The surface this binder covers is a mostly helical patch on a two-component response regulator from Alphaproteobacteria, or possibly one domain of that protein. Leucines, methionines and a phenylalanine lie along one helix, with acidic side chains nearby and loops at the margins. The starting design, an 88-residue minibinder, laid its first two helices across this patch.

Target: MRKRGRVLVVEDEFLISMLTEDMLDNLGFEITTVAATLGEGLAAARDADVDVAVLDINLRGDTSYPIAEMLLARGIPFVFTSGYGKTGIDPRYAEAQVLQKPFTEQSLDAAISRSVNARGDGDYLAFKRPDE

Starting binder: SPSPAAIGKLFIKIGMLLIKFIDESDNEEQKALAQAAINVLQEFSEILKPTGLTDEQLAEAIRRTAGYVSGLPEDVQREFAEEVERVL

Here is the predicted structure of the unmutated complex.
Amino acid sequence: MRKRGRVLVVEDEFLISMLTEDMLDNLGFEITTVAATLGEGLAAARDADVDVAVLDINLRGDTSYPIAEMLLARGIPFVFTSGYGKTGIDPRYAEAQVLQKPFTEQSLDAAISRSVNARGDGDYLAFKRPDE
Amino acid sequence: SPSPAAIGKLFIKIGMLLIKFIDESDNEEQKALAQAAINVLQEFSEILKPTGLTDEQLAEAIRRTAGYVSGLPEDVQREFAEEVERVL
Repeated sequence: MRKRGRVLVVEDEFLISMLTEDMLDNLGFEITTVAATLGEGLAAARDADVDVAVLDINLRGDTSYPIAEMLLARGIPFVFTSGYGKTGIDPRYAEAQVLQKPFTEQSLDAAISRSVNARGDGDYLAFKRPDE
Repeated sequence: SPSPAAIGKLFIKIGMLLIKFIDESDNEEQKALAQAAINVLQEFSEILKPTGLTDEQLAEAIRRTAGYVSGLPEDVQREFAEEVERVL
């Protein structure tokens, strides 16, 4: 029973949340903390004991950027997910992993691995901090 | 009548089948059909979450999804039918 870590999932669409959780379980991650709103996501980003996060950019009219900001402050790597046909991202997050929906278990694994490896080798926050 | 948990598992199985097809196919028309089927499942999942589905709602979800799946290759149609029969 080796777990690859704990994952925060922030996703307001229930089918997508169920699919993402199933993929993460198959990939060997621990049962995730799941947030469906900006408020829930902010609380989780502040308090939850997680190793990586998967963040939908759009949460029913809000963006998840405040959640991403809190995760950066805590040094927690993350992957954005983007809705079908959507392409823009705030320049602050130009180097973040962005995964286009619909995504596969394999593409999710690759995106998480790249985000985590960037943290481990050159610390994701370290590259961000020079802009403070 | 299948439980809300069993319906959720069905939606996950069908969703994963359709995502795999979209990832592996070069046929844009068929990929659009697969995406439309996913959108039907997404619509009904929003009902499933708070209350579960009645038998009539589940049948409607399956019928609408099958309408799109009928335009996909035979092996995808067969896998879809197998998953539905496992629950119903």

All the structures and outcomes described here were computed, and none was measured in a lab. Replacements always refer to the binder, and each design was compared with the working design, the best one up to that point.

With G8L and S45D together, the modelled interface deteriorated sharply. The binder's G8, in helix 1, had only grazed target M18, while its S45, in helix 2, had rested against target F14 and L15 and hydrogen-bonded to the L15 backbone. The variant could not be placed reliably. Burying an aspartate's charge against that greasy pair may be costly, but the bulkier leucine could also be responsible.

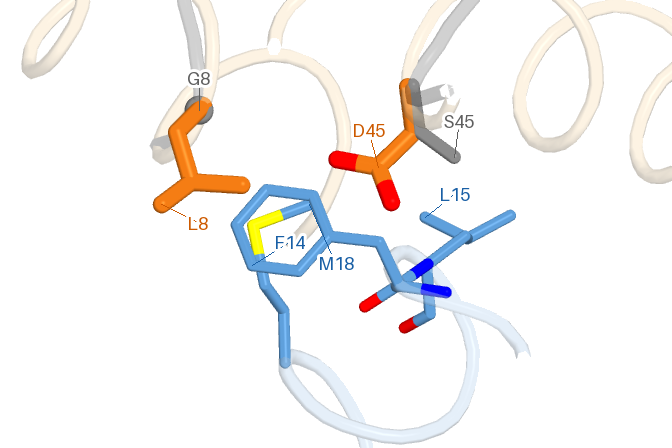
S45D and G8L, laid onto the earlier pose near target F14, L15 and M18, with old side chains in gray, new ones in orange and target residues in blue. Throughout, dashed lines are the polar contacts of just the one model drawn; some don't hold up in repeat predictions, and the text doesn't count them.

F11M and L41W made the modelled interface far worse. Both original residues had just brushed target L15, and their replacements left no dependable binding arrangement. Tryptophan may have been too large there, though the two effects cannot be separated.

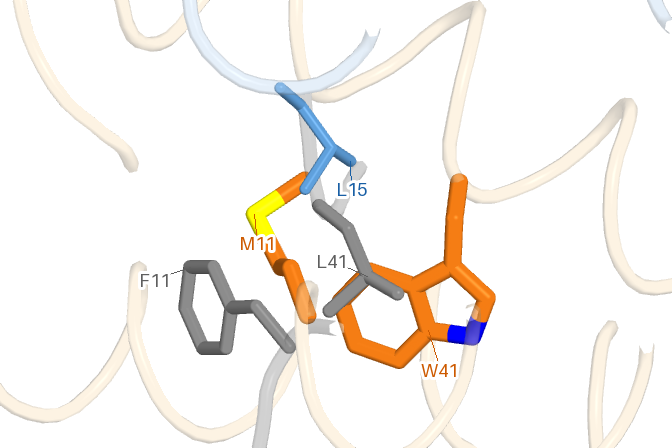
F11M and L41W beside target L15.

Pairing S45D with K49M caused a steep deterioration. The binder's K49 had leaned on target F14, as had S45, and the prediction no longer settled on a position for the binder. Aspartate at 45 was again a suspect, although it was never tested alone.

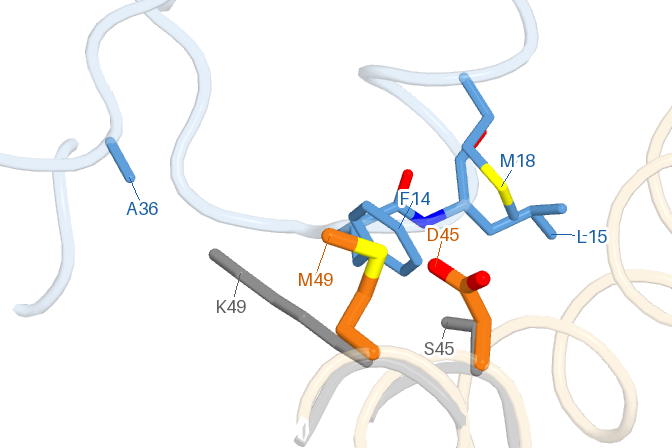
S45D and K49M, laid onto the earlier pose near target F14, L15, M18 and A36.

D75S improved the modelled interface and was carried into the working design. Position 75 lies in helix 4, and neither aspartate nor serine made lasting contact with the target, so the contacts do not explain the gain.

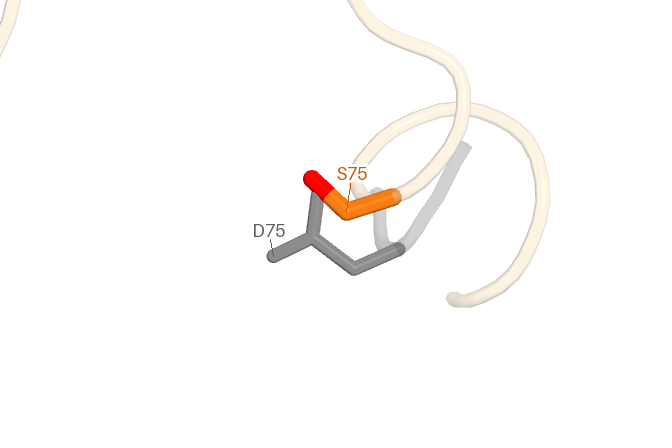
D75S, with no target residue close enough to draw.

The modelled interface deteriorated badly under I19F and L41I. The binder's I19, in helix 1, had nestled against P102 and T104 in a target loop, while its L41 had only skimmed target L15. No trustworthy complex emerged. A rigid ring may not fit where isoleucine did, but the change at 41 clouds that reading.

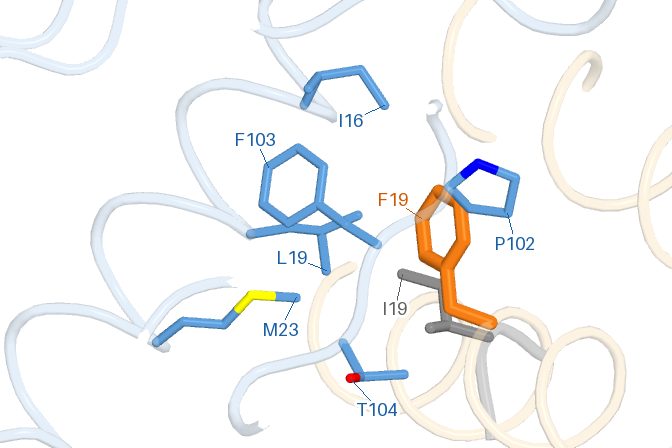
I19F, laid onto the earlier pose among target I16, L19, M23, P102, F103 and T104.

E46Q brought a plain deterioration. The glutamate, in helix 2, had formed a salt bridge with target R60 and a hydrogen bond to the backbone of target F14. Glutamine, similar in shape but uncharged, kept neither and only brushed target D12, E13 and F14. It seems to have given up the polar contacts without supplying useful packing in return.

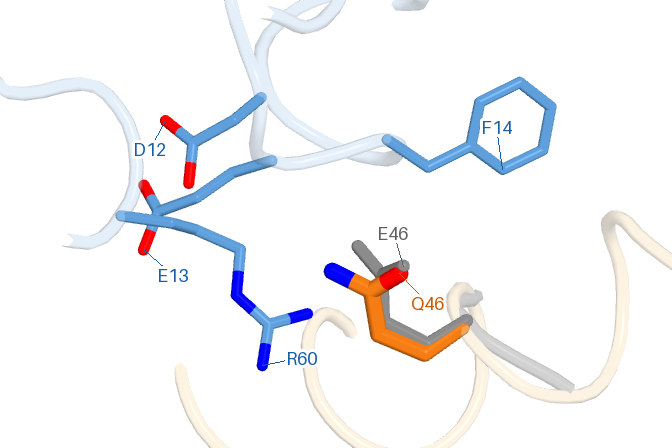
E46Q near target D12, E13, F14 and R60.

G15A and Q35M together improved the modelled interface, and both joined the working design. In helix 1, glycine had scarcely reached target L19, whereas alanine sat against target L15 and L19. In helix 2, glutamine had grazed target P102, whereas methionine lay against both P102 and Y84. The binder's M16 lost a contact with target D22. Added nonpolar contact plausibly helped, and alanine also suits a helix better than glycine, but this design could not apportion the credit.

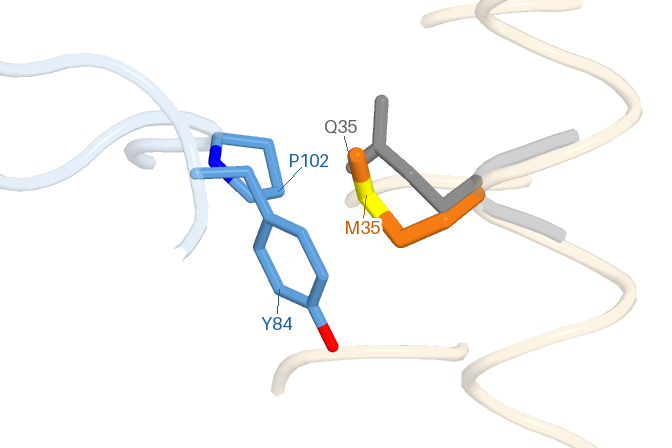
Q35M beside target Y84 and P102.

M16R produced an improvement and was kept. Methionine, in helix 1, had touched target L19 and M23. Arginine gave up M23 but stayed against L19 and formed salt bridges with target D22 and E105, while the binder's I19 also gained contact with target L19. Arginine probably suits this spot because its hydrocarbon stem can cover the leucine while its charged tip reaches the acids.

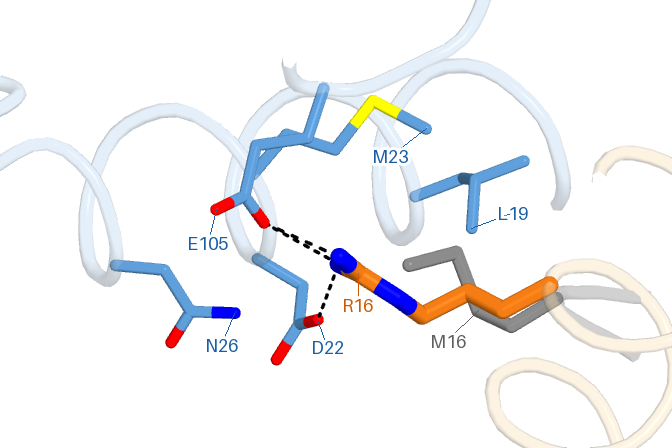
M16R among target L19, D22, M23, N26 and E105.

After I19G, the modelled interface deteriorated severely. The isoleucine had spanned target L19, P102 and T104, and with glycine the binder had no reliable placement. Removing the side chain probably left a gap between the target's helix and loop, and may also have loosened the binder's own helix.

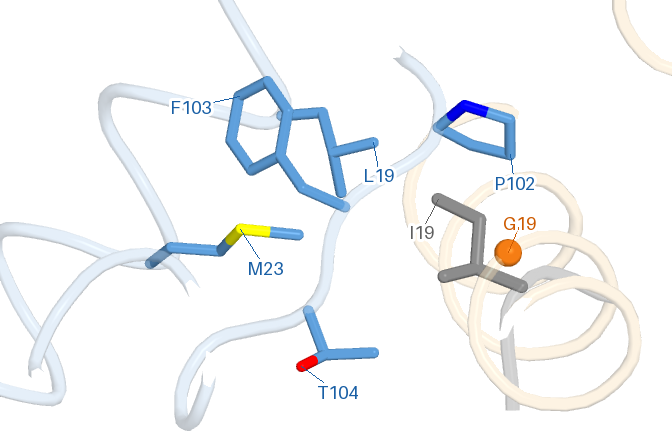
I19G near target L19, M23, P102, F103 and T104.

A large deterioration followed M35W and Q42Y. The binder's M35 had rested on target Y84 and P102. Its Q42, in helix 2, had lain along target E13 and L15 and hydrogen-bonded to the L15 backbone. With rings in place of these flexible side chains, no convincing complex was predicted, perhaps because of crowding at either site.

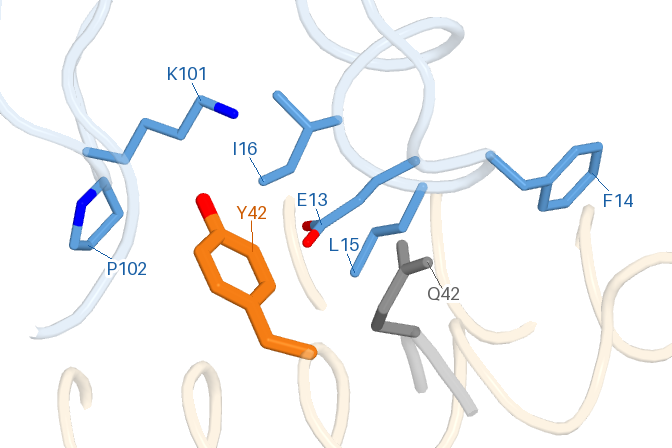
Q42Y near target E13, F14, L15, I16, K101 and P102.

E46M left the modelled interface about level, and the working design kept its glutamate. Methionine lost the salt bridge to target R60 and the hydrogen bond to the target F14 backbone, but settled against target E13 and F14. The salt bridge was therefore dispensable. Nonpolar contact apparently compensated in a way that glutamine's light touch had not.

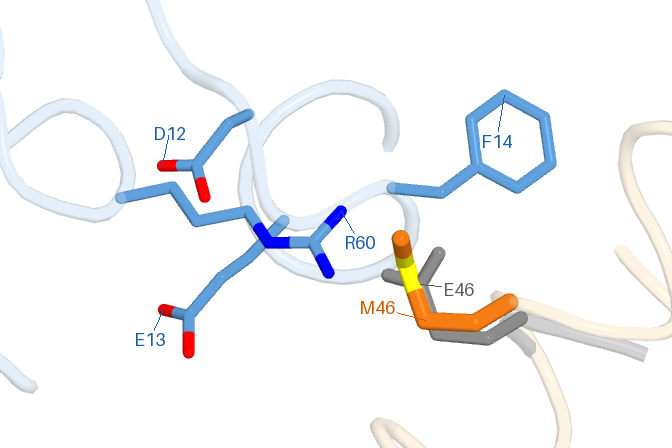
E46M near target D12, E13, F14 and R60.

With I12F, the modelled interface deteriorated markedly. The isoleucine, in helix 1, had contacted target M18 and D22, and phenylalanine added target L19. Elsewhere, however, the binder's R16 lost target L19 and its salt bridge to E105, and the binder's I19 lost target P102. New contacts from binder I19, I22 and I38 to target M23, T104 and P102, respectively, did not compensate. The ring seems to have pushed the binder into a poorer fit.

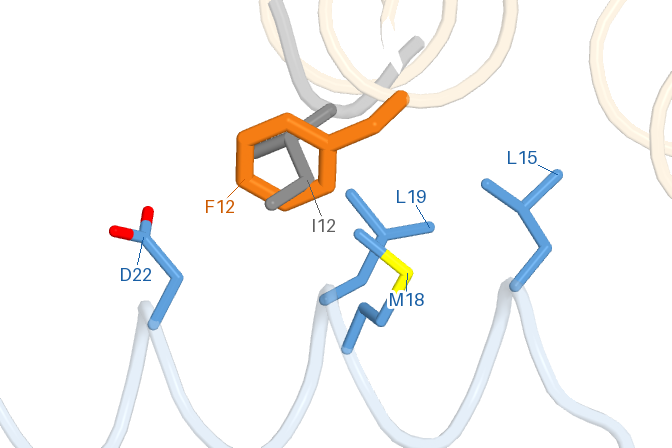
I12F beside target L15, M18, L19 and D22.

R16Y with Q42L gave a worse modelled interface. Tyrosine lay against target L19, D22 and M23 and hydrogen-bonded to D22 and N26, but arginine's salt bridges were gone. Leucine touched target L15 and I16 but could not make glutamine's backbone hydrogen bond. Binder I12, I19 and S45 also lost contact with target D22, L19 and F14, respectively. Either replacement could have caused the decline.

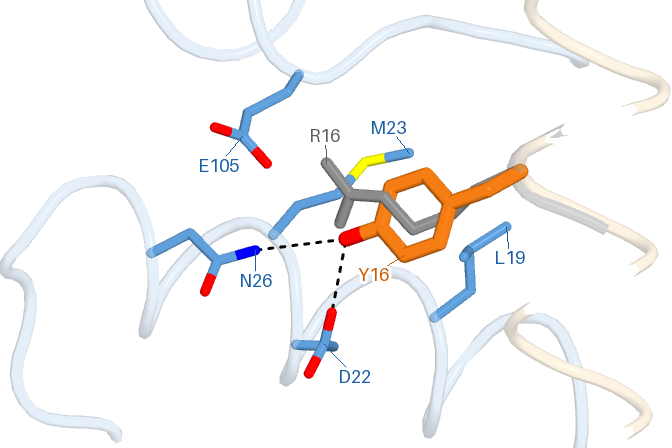
R16Y among target L19, D22, M23, N26 and E105.

M35Q and S45A made little difference and were not adopted. The restored glutamine lost target Y84 and only grazed P102, and the binder's I19 slipped off target L19. Alanine stayed against target F14 and L15 without serine's hydrogen bond. Unless the two replacements offset each other, neither the methionine nor that bond was essential, and small size may be what matters at 45.

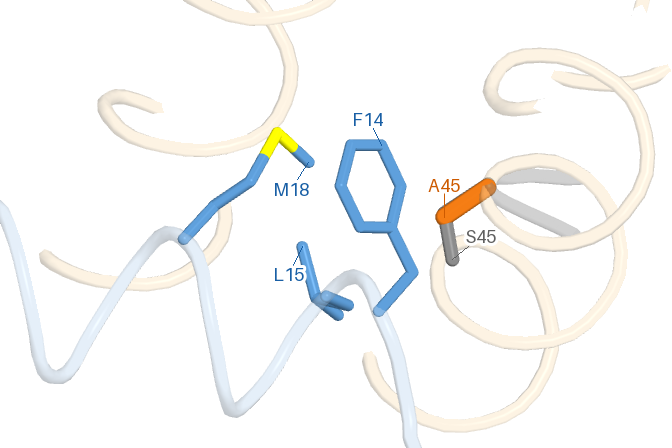
S45A beside target F14, L15 and M18.

The modelled interface held steady with I12V, so the working design retained isoleucine. Valine preserved the contacts with target M18 and D22 and also touched L19. A slightly smaller branched side chain evidently fitted without the disruption seen with phenylalanine.

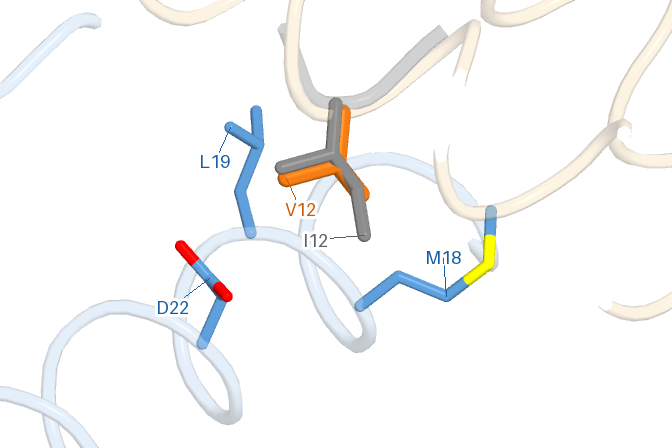
I12V beside target M18, L19 and D22.

Q42W led to a large deterioration. Tryptophan hydrogen-bonded to target E13 and touched E13, I16 and P102, but lost glutamine's hold on target L15, including the backbone hydrogen bond. Binder R16, M35 and S45 also came away from target L19, Y84 and F14, respectively. The losses across both helices suggest that the ring disturbed how the binder sat, and the poorer designs with tyrosine or leucine here had likewise given up this glutamine.

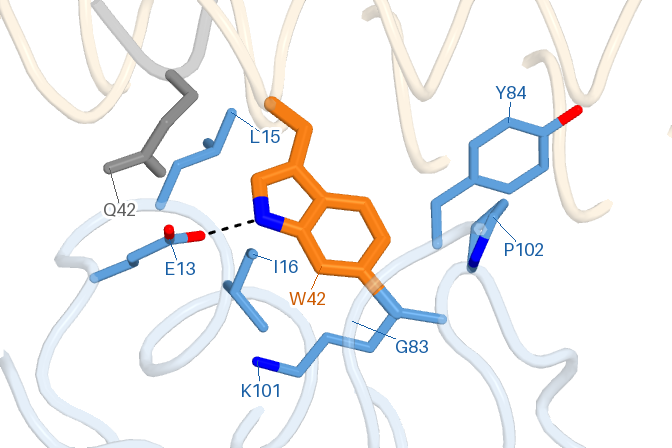
Q42W among target E13, L15, I16, G83, Y84, K101 and P102.

I12P worsened the modelled interface greatly. Proline kept target M18 and touched L15 but lost D22. The binder's I19 lost target L19, and its S45 lost both target F14 and the hydrogen bond to the L15 backbone. Proline lacks the backbone NH that a helix relies on, so it may have distorted helix 1 and shifted its neighbour.

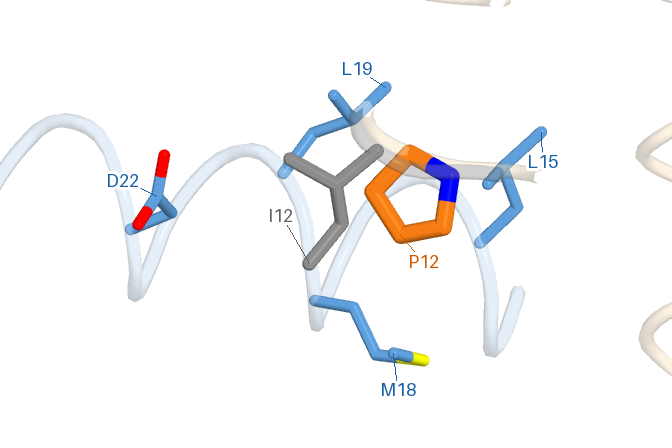
I12P near target L15, M18, L19 and D22.

The best design overall carried G15A, M16R, Q35M and D75S. Its interface was confidently predicted and far better than the starting model's.

Final binder: SPSPAAIGKLFIKIARLLIKFIDESDNEEQKALAMAAINVLQEFSEILKPTGLTDEQLAEAIRRTAGYVSGLPESVQREFAEEVERVL

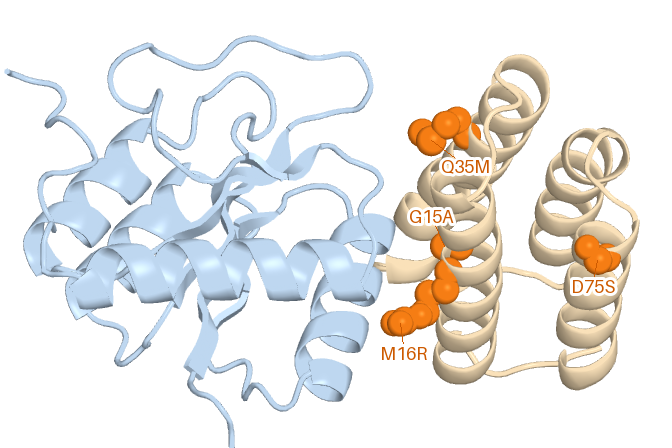
The final complex, with the target in pale blue, the binder in pale orange and side chains that differ from the start as orange spheres.

The predictions favor a binder that covers this target's nonpolar ridge with modest side chains and meets its acidic edge with a positive charge. On helix 1, that means isoleucine or valine at 12 against target M18 and D22, and arginine at 16 reaching over target L19 to D22 and E105. Isoleucine at 19 links target L19 to P102 and T104. Alanine at 15 also faces target L19, though it helped only as part of a pair. Binder I22 and D23 rest on target P102 and T104, but were never varied.

On helix 2, the models favor glutamine at 42, bonded to the target L15 backbone, and a small uncharged residue at 45 against target F14 and L15, with binder K49 also covering F14. Position 46 accepts glutamate, paired with target R60, or methionine, lying against target E13 and F14. Methionine at 35 reaches target Y84 and P102 but appears optional. Away from the interface, serine at 75 was favored for reasons that remain unclear.

The replacements to avoid, by these predictions, are phenylalanine or proline at 12, glycine at 19, tryptophan at 42 and glutamine at 46. Aspartate at 45 and aromatic rings at 16, 19, 35 and 41 are also suspect, although they were seen only alongside other changes.